A lone cysteine, in a loop that runs into three acidic residues, marks the binding site on this target, the co-chaperonin GroES from an uncultured virus. The binder is a nanobody, numbered sequentially rather than by an antibody scheme. All complexes here are modeled, and the outcomes drawn from them are predictions, not measurements.

Target: MQAINFYLIVEKIKSAPSVVGGLELTESQNKDVRYLKGKVVSVGSEVIGICEDDIVWYDKHAGNGIDIDNKLYKVIKNTDVVIVE

Starting nanobody: DVQLQASGGGSVQAGGSLRLSCVASQNISDFRSVGWYRQVPGSQRERVALIRGDIIRYAGSVEGRFTISRDNAKNSIYLQMNNLKPEDSAVYYCRAKGPGPYWGQGTQVTVSS

A model of the two together, with the target as the first chain:
């Protein structure tokens, strides 16, 4: 698969669970986490400054999920990326 | 289909150098990105070096020691590896990406202390 225009296809990187009061929390249970870490799978031709396999941070509310061959990806725009590691 | 032939691996002592080469069956200028990845047994392949347009990326562990380059006239991608360390030991794969990724067969690099 190949992103076009200014889109990116990213895979969410599962963060380590956090511990609050002796309890382990998943990412979905940690409501204060706004930005997610992802690995760039595909880069549209108009995107500048981001490469395949870059580690990026993006707004969890940006873009939409897409299911391709029973694997969930996130489709975001270059402007939804806030950090490239 | 696109075929990539990687070579230049071998055994070397720590502090030594190797130069990996990868020859493509078609013009490498047709690909959006070209690069080198490596894999140790039991781990996933990791990006070592990548060229996409004007951008060059290196893994932090190899920056300053490795240099990726390409020669479009020879359809070749190179990785100059200097000051090699035992932790650089891996199978190195060249990669070219257009719509999908194409991989070479890998070349073993072994660095002894």
């Amino acid at each position: 698969m190949q992103a076009i225009n200014f889109y990116l296809i990213v895979e969410k990187i599962k963060s380590a669970p956090s511990v609050v009061g002796g309890l382990e929390l998943t990412e979905s249970q940690n409501k204060d986490v706004r930005y997610l870490k992802g690995k760039v799978v595909s880069v549209g031709s108009e995107v500048i400054g981001i490469c395949e396999d870059d580690i990026v941070w993006y707004d969890k509310h940006a873009g939409n999920g897409i299911d391709i061959d029973n694997k969930l990806y996130k489709v975001i725009k270059n402007t939804d990326v806030v950090i490239v590691e | 289909d696109v075929q990539l032939q990687a070579s230049g691996g071998g055994s070397v002592q720590a502090g030594g150098s190797l130069r990996l080469s990868c020859v493509a069956s078609q013009n490498i200028s047709d690909f959006r990105s070209v690069g080198w990845y490596r894999q140790v047994p039991g781990s996933q392949r990791e990006r070592v070096a990548l060229i996409r347009g004007d951008i060059i990326r290196y893994a932090g562990s190899v920056e300053g020691r490795f240099t990726i380059s390409r020669d479009n006239a020879k359809n070749s991608i190179y990785l100059q590896m200097n000051n090699l360390k035992p932790e650089d030991s891996a199978v190195y794969y060249c990669r070219a990406k257009g719509p999908g990724p194409y991989w070479g067969q890998g070349t073993q690099v072994t660095v002894s202390s």

At the start, nanobody L50, R52, I55 and R57 in CDR2 surround target C51. Nanobody Y37, R47, R57 and R95 meet target D53 and D54, while nanobody R32 and K97 reach target Q2. Every swap is in the nanobody and is compared with the best version so far, the working design.

## Trial 1

K97->N, in CDR3, is predicted to be advantageous. Lysine hydrogen-bonds to target Q2 and rests against target E52, whereas asparagine hydrogen-bonds to both. The shorter amide may simply fit better, although nanobody R32 loses its bond to the target G44 backbone. N97 joins the working design.

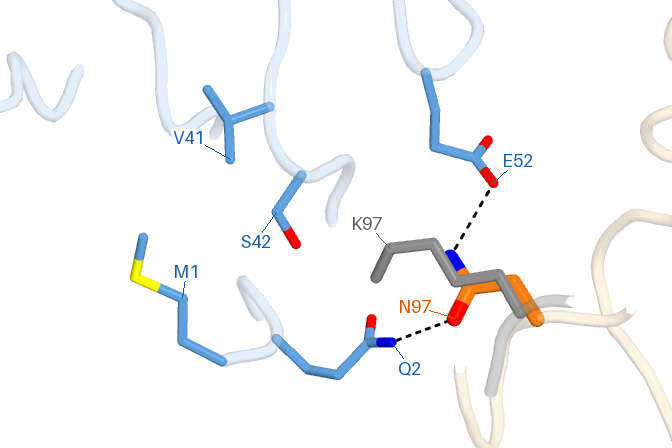
K97->N near target Q2 and E52, with the old side chain gray, the new one orange and target residues blue. These views use one predicted model apiece and draw its polar contacts as dashes; the discussion ignores those that don't recur across predictions.

## Trial 2

With I55->L + R57->N, both in CDR2, predicted affinity decreases sharply. I55 lies against target G49 and C51, while R57 hydrogen-bonds to the G49 backbone, touches C51 and forms a salt bridge with target D54. The variant has no reliable placement. Losing arginine's reach and charge is a plausible cause, but the swaps cannot be separated.

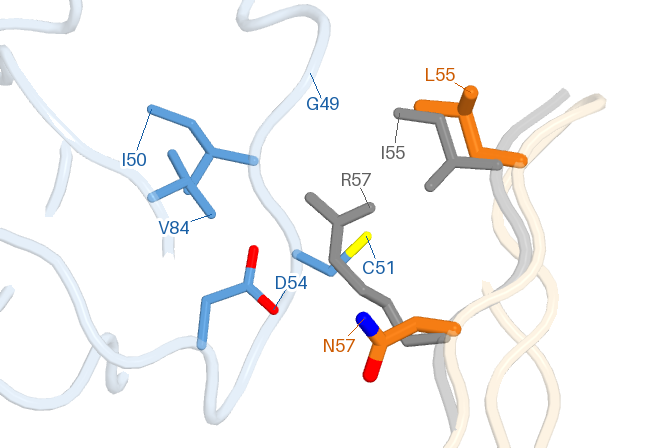
I55->L + R57->N laid onto the earlier design's pose, beside target G49, C51 and D54.

## Trial 3

S33->N, in CDR1, scores far below the working design. Both side chains hydrogen-bond to target E52, but nanobody N97 loses its own bond to that glutamate, and nanobody R32 gains contact with target Q2. These shifts hardly explain so large a drop, though space here may be tight.

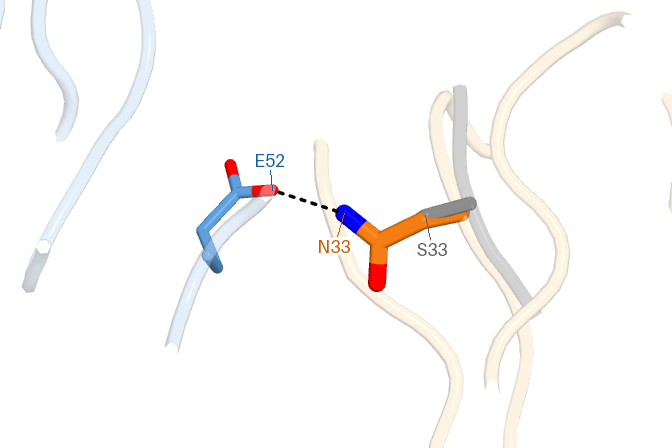
S33->N beside target E52.

## Trial 4

R32->N, also in CDR1, is predicted to be tolerated, with essentially no change. Arginine rests on target S45, and asparagine only grazes S45 and Q2. That contact appears to matter little at this stage, and the working design keeps R32.

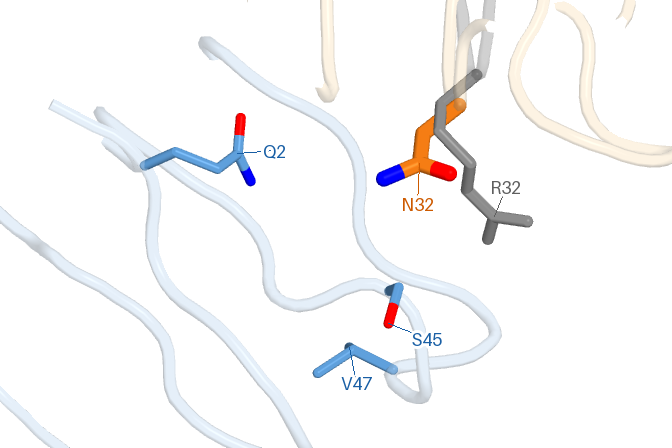
R32->N near target Q2, S45 and V47.

## Trial 5

L50->F + N97->H is predicted to be severely damaging. L50 in CDR2 sits against target C51, and N97 hydrogen-bonds to target Q2 and E52. With bulkier rings at both positions, no dependable complex emerges, and this trial alone cannot apportion the blame.

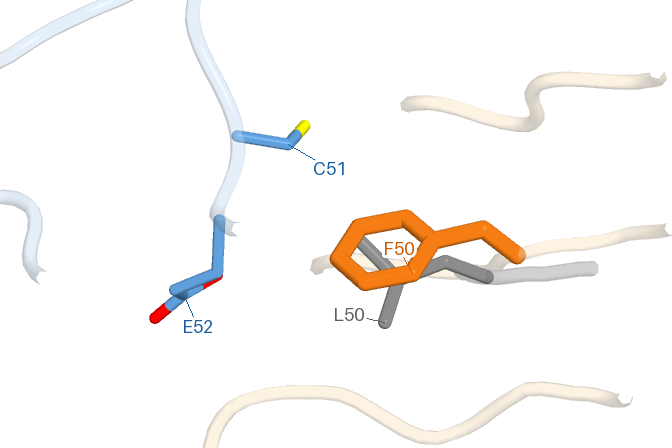
L50->F beside target C51 and E52.

## Trial 6

G98->N, in CDR3, increases predicted affinity. Glycine only brushes target Q2, and asparagine has no lasting target contact. Instead, nanobody P99 settles against Q2 and nanobody R52 against target E52, while N97 lets go of E52. The benefit is probably indirect, through the loop's shape. N98 is carried forward.

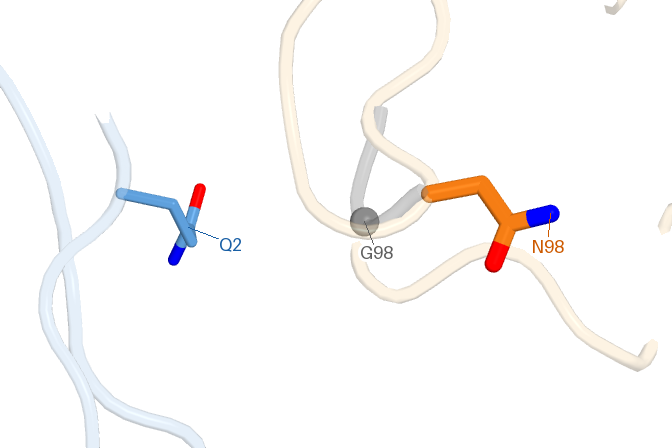
G98->N near target Q2.

## Trial 7

I55->V leaves predicted affinity about level. The smaller valine still touches target C51 but no longer reaches G49, suggesting that isoleucine's extra methyl group adds little. I55 stays in the working design.

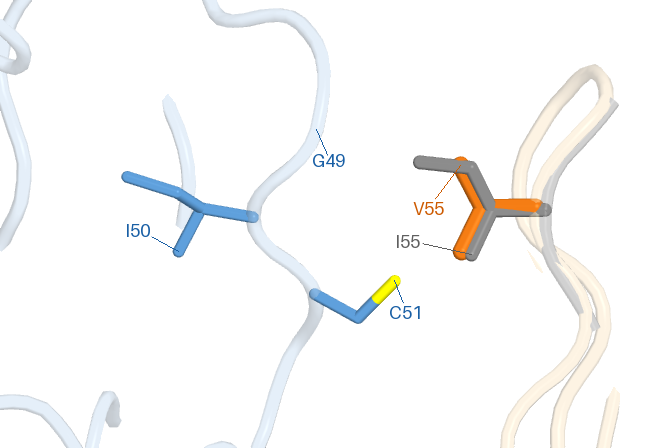
I55->V beside target G49, I50 and C51.

## Trial 8

I55->Y + P101->D scores above the working design. Tyrosine trades target C51 for I48 and retains G49, a stretch of nonpolar side chain and open backbone that could suit a broad ring. Position 101, in CDR3, has no consistent target contact before or after. Nanobody R57 gains packing on target D54, R95 on target E52, and N97 a hydrogen bond to target Q2. Neither swap can be credited alone, and both are kept.

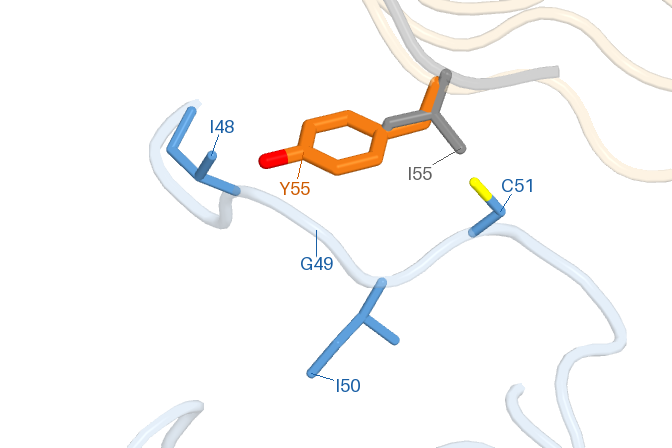
I55->Y beside target I48, G49 and C51.

## Trial 9

Predicted affinity decreases steeply with R52->D + P99->H. R52 hydrogen-bonds to the backbone of target V43 and G44, lies against V43, C51 and E52, and pairs with E52's charge. Aspartate retains only the C51 contact, and histidine scarcely reaches target Q2, where proline rested. Nanobody R32 moves toward V43 and G44, and S33 loses its bond to E52. An acid near E52 is probably unfavorable, though H99 may share the responsibility.

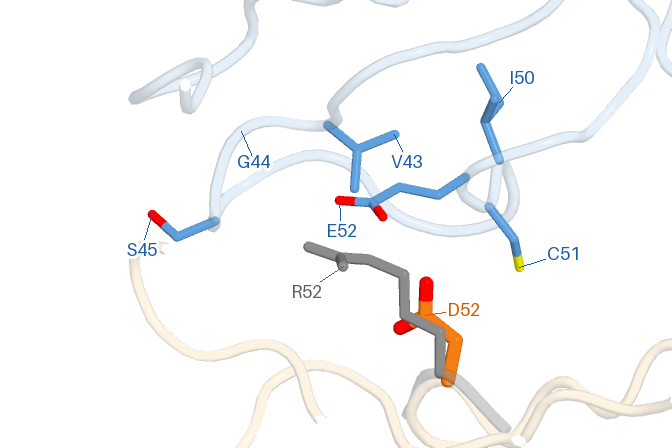
R52->D among target V43, G44, C51 and E52.

## Trial 10

R52->F is predicted to be damaging. Phenylalanine still covers target V43, C51 and E52, but cannot supply arginine's backbone hydrogen bonds or salt bridge. Nearby contacts rearrange too, with nanobody L50 leaving target C51 and Y55 leaving target I48. Packing alone seems insufficient here.

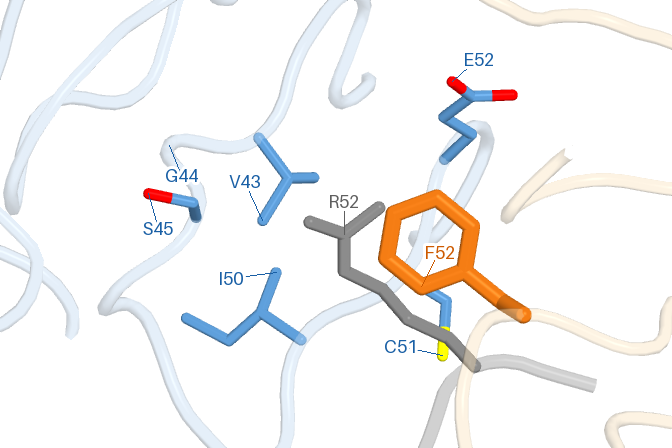
R52->F among target V43, G44, C51 and E52.

## Trial 11

Y55->L + R57->A scores well below the working design, by a wide margin. The swaps remove the ring lying on target I48 and G49 and the arginine linking G49 to D54, and the model finds no convincing arrangement. As in trial 2, leucine at 55 accompanies the loss of R57, so their effects remain entangled.

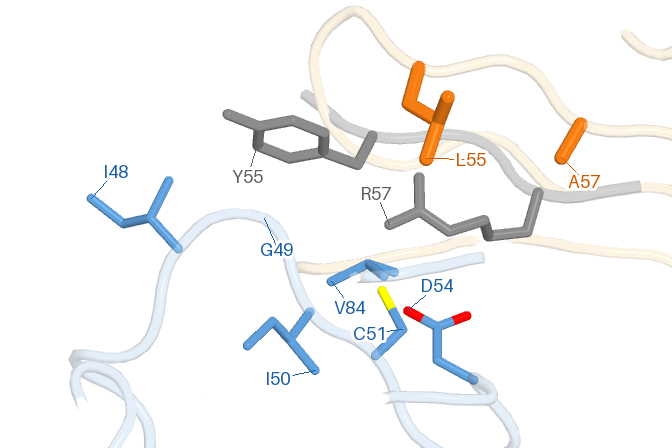
Y55->L + R57->A near target I48, G49, C51 and D54.

## Trial 12

R57->K brings a large decrease in predicted affinity. Lysine preserves the salt bridge to target D54 and the contact with C51, but loses the G49 backbone bond and the packing on D54. Nanobody R52 also stops packing on target E52, and G100 loses its backbone bond to target Q2. Charge is apparently not enough: arginine's broad guanidinium group can bridge G49 and D54, which may also explain trials 2 and 11.

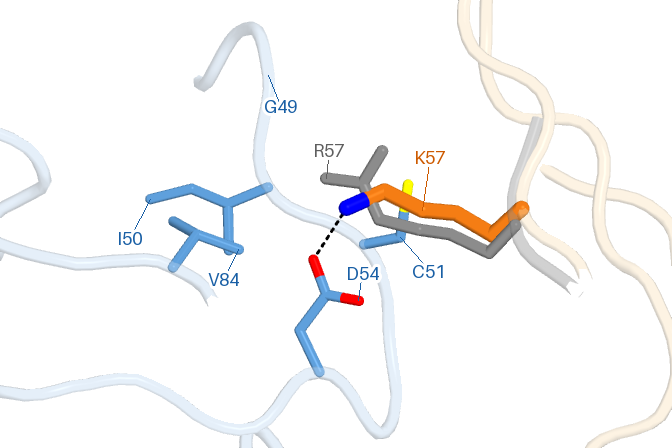
R57->K beside target G49, C51 and D54.

## Trial 13

S33->V + G100->N is predicted to be strongly damaging. Valine touches target E52 but lacks serine's hydroxyl for hydrogen bonding. In CDR3, asparagine loses the bond that glycine's backbone makes to target Q2, and nanobody N97 also loses a bond to Q2. Either swap could be responsible.

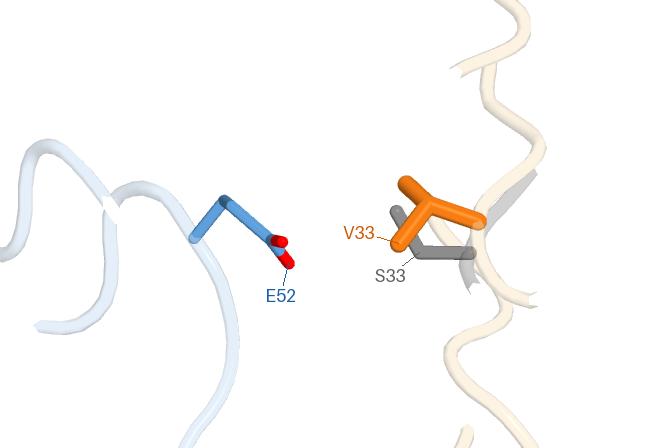
S33->V beside target E52.

## Trial 14

R32->N, repeated on the current working design, scores below it. Asparagine again makes only glancing contact with target S45. Nanobody R52 and R95 lose packing on target E52, and N97 a bond to target Q2, although R52 gains backbone bonds to target V47 and I50. Given the level result in trial 4, R32's value seems to depend on the rest of the design.

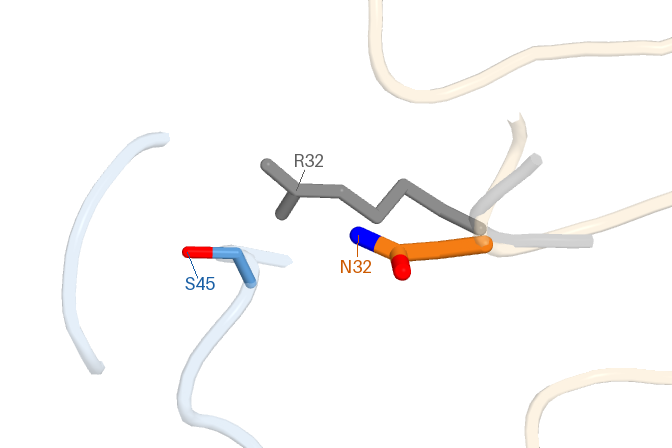
R32->N beside target S45.

## Trial 15

With R52->L, predicted affinity decreases drastically, and the nanobody cannot be placed with confidence. Leucine can neither hydrogen-bond to the backbone of target V43 and G44 nor pair with E52. It also offers less surface than phenylalanine, which may be why it fares worse.

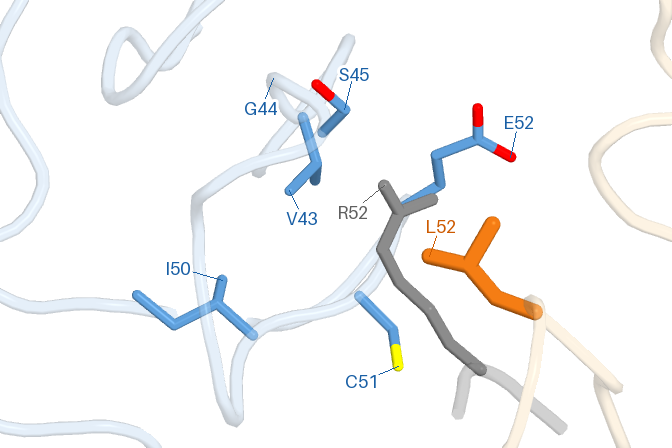
R52->L among target V43, G44, C51 and E52.

## Trial 16

L50->F on its own is predicted to be highly damaging. Leucine fits against target C51, whereas phenylalanine yields no trustworthy complex, perhaps because its rigid ring crowds the spot. This swap could account for trial 5 without N97->H.

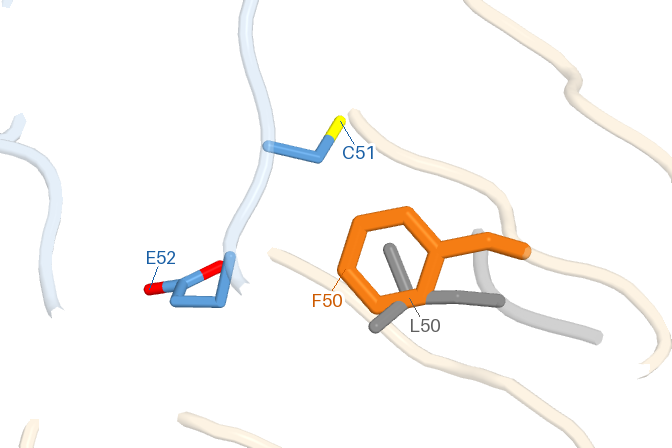
L50->F beside target C51 and E52.

## What the target wants

The best design overall comes from trial 8. It carries I55->Y + K97->N + G98->N + P101->D, has a confidently modeled interface, and scores far above the starting nanobody.

Final nanobody: DVQLQASGGGSVQAGGSLRLSCVASQNISDFRSVGWYRQVPGSQRERVALIRGDYIRYAGSVEGRFTISRDNAKNSIYLQMNNLKPEDSAVYYCRANNPGDYWGQGTQVTVSS

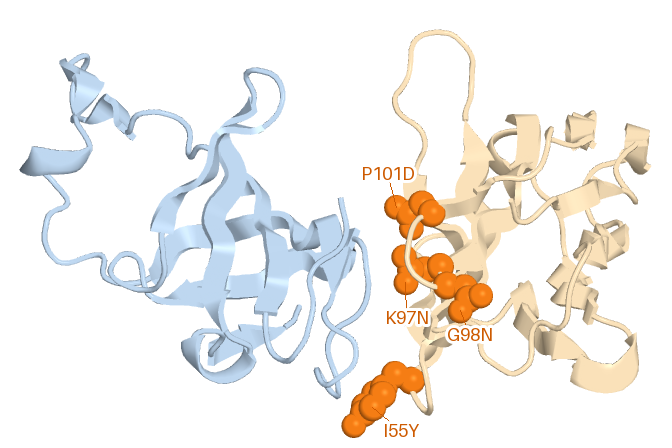
The final complex, with the target pale blue, the nanobody pale orange and the changed side chains as orange spheres.

The predictions favor arginines at nanobody positions 52 and 57, each joining target backbone to an acid: R52 links V43 and G44 with E52, and R57 links G49 with D54. Nanobody Y37, R47 and R95 also engage the acidic stretch, though they are never varied. Leucine suits position 50 against target C51, and a small serine suits position 33 beside target E52.

Position 55 is more permissive, accepting isoleucine, valine or, alongside D101, a tyrosine reaching target I48. In CDR3, the predictions favor asparagines at 97 and 98, with N97, P99 and the G100 backbone meeting target Q2. R32 is worth retaining in this final setting.

The swaps to avoid, according to the models, are nonpolar residues at 52, even a conservative lysine at 57, a phenylalanine ring at 50 and the larger asparagine at 33.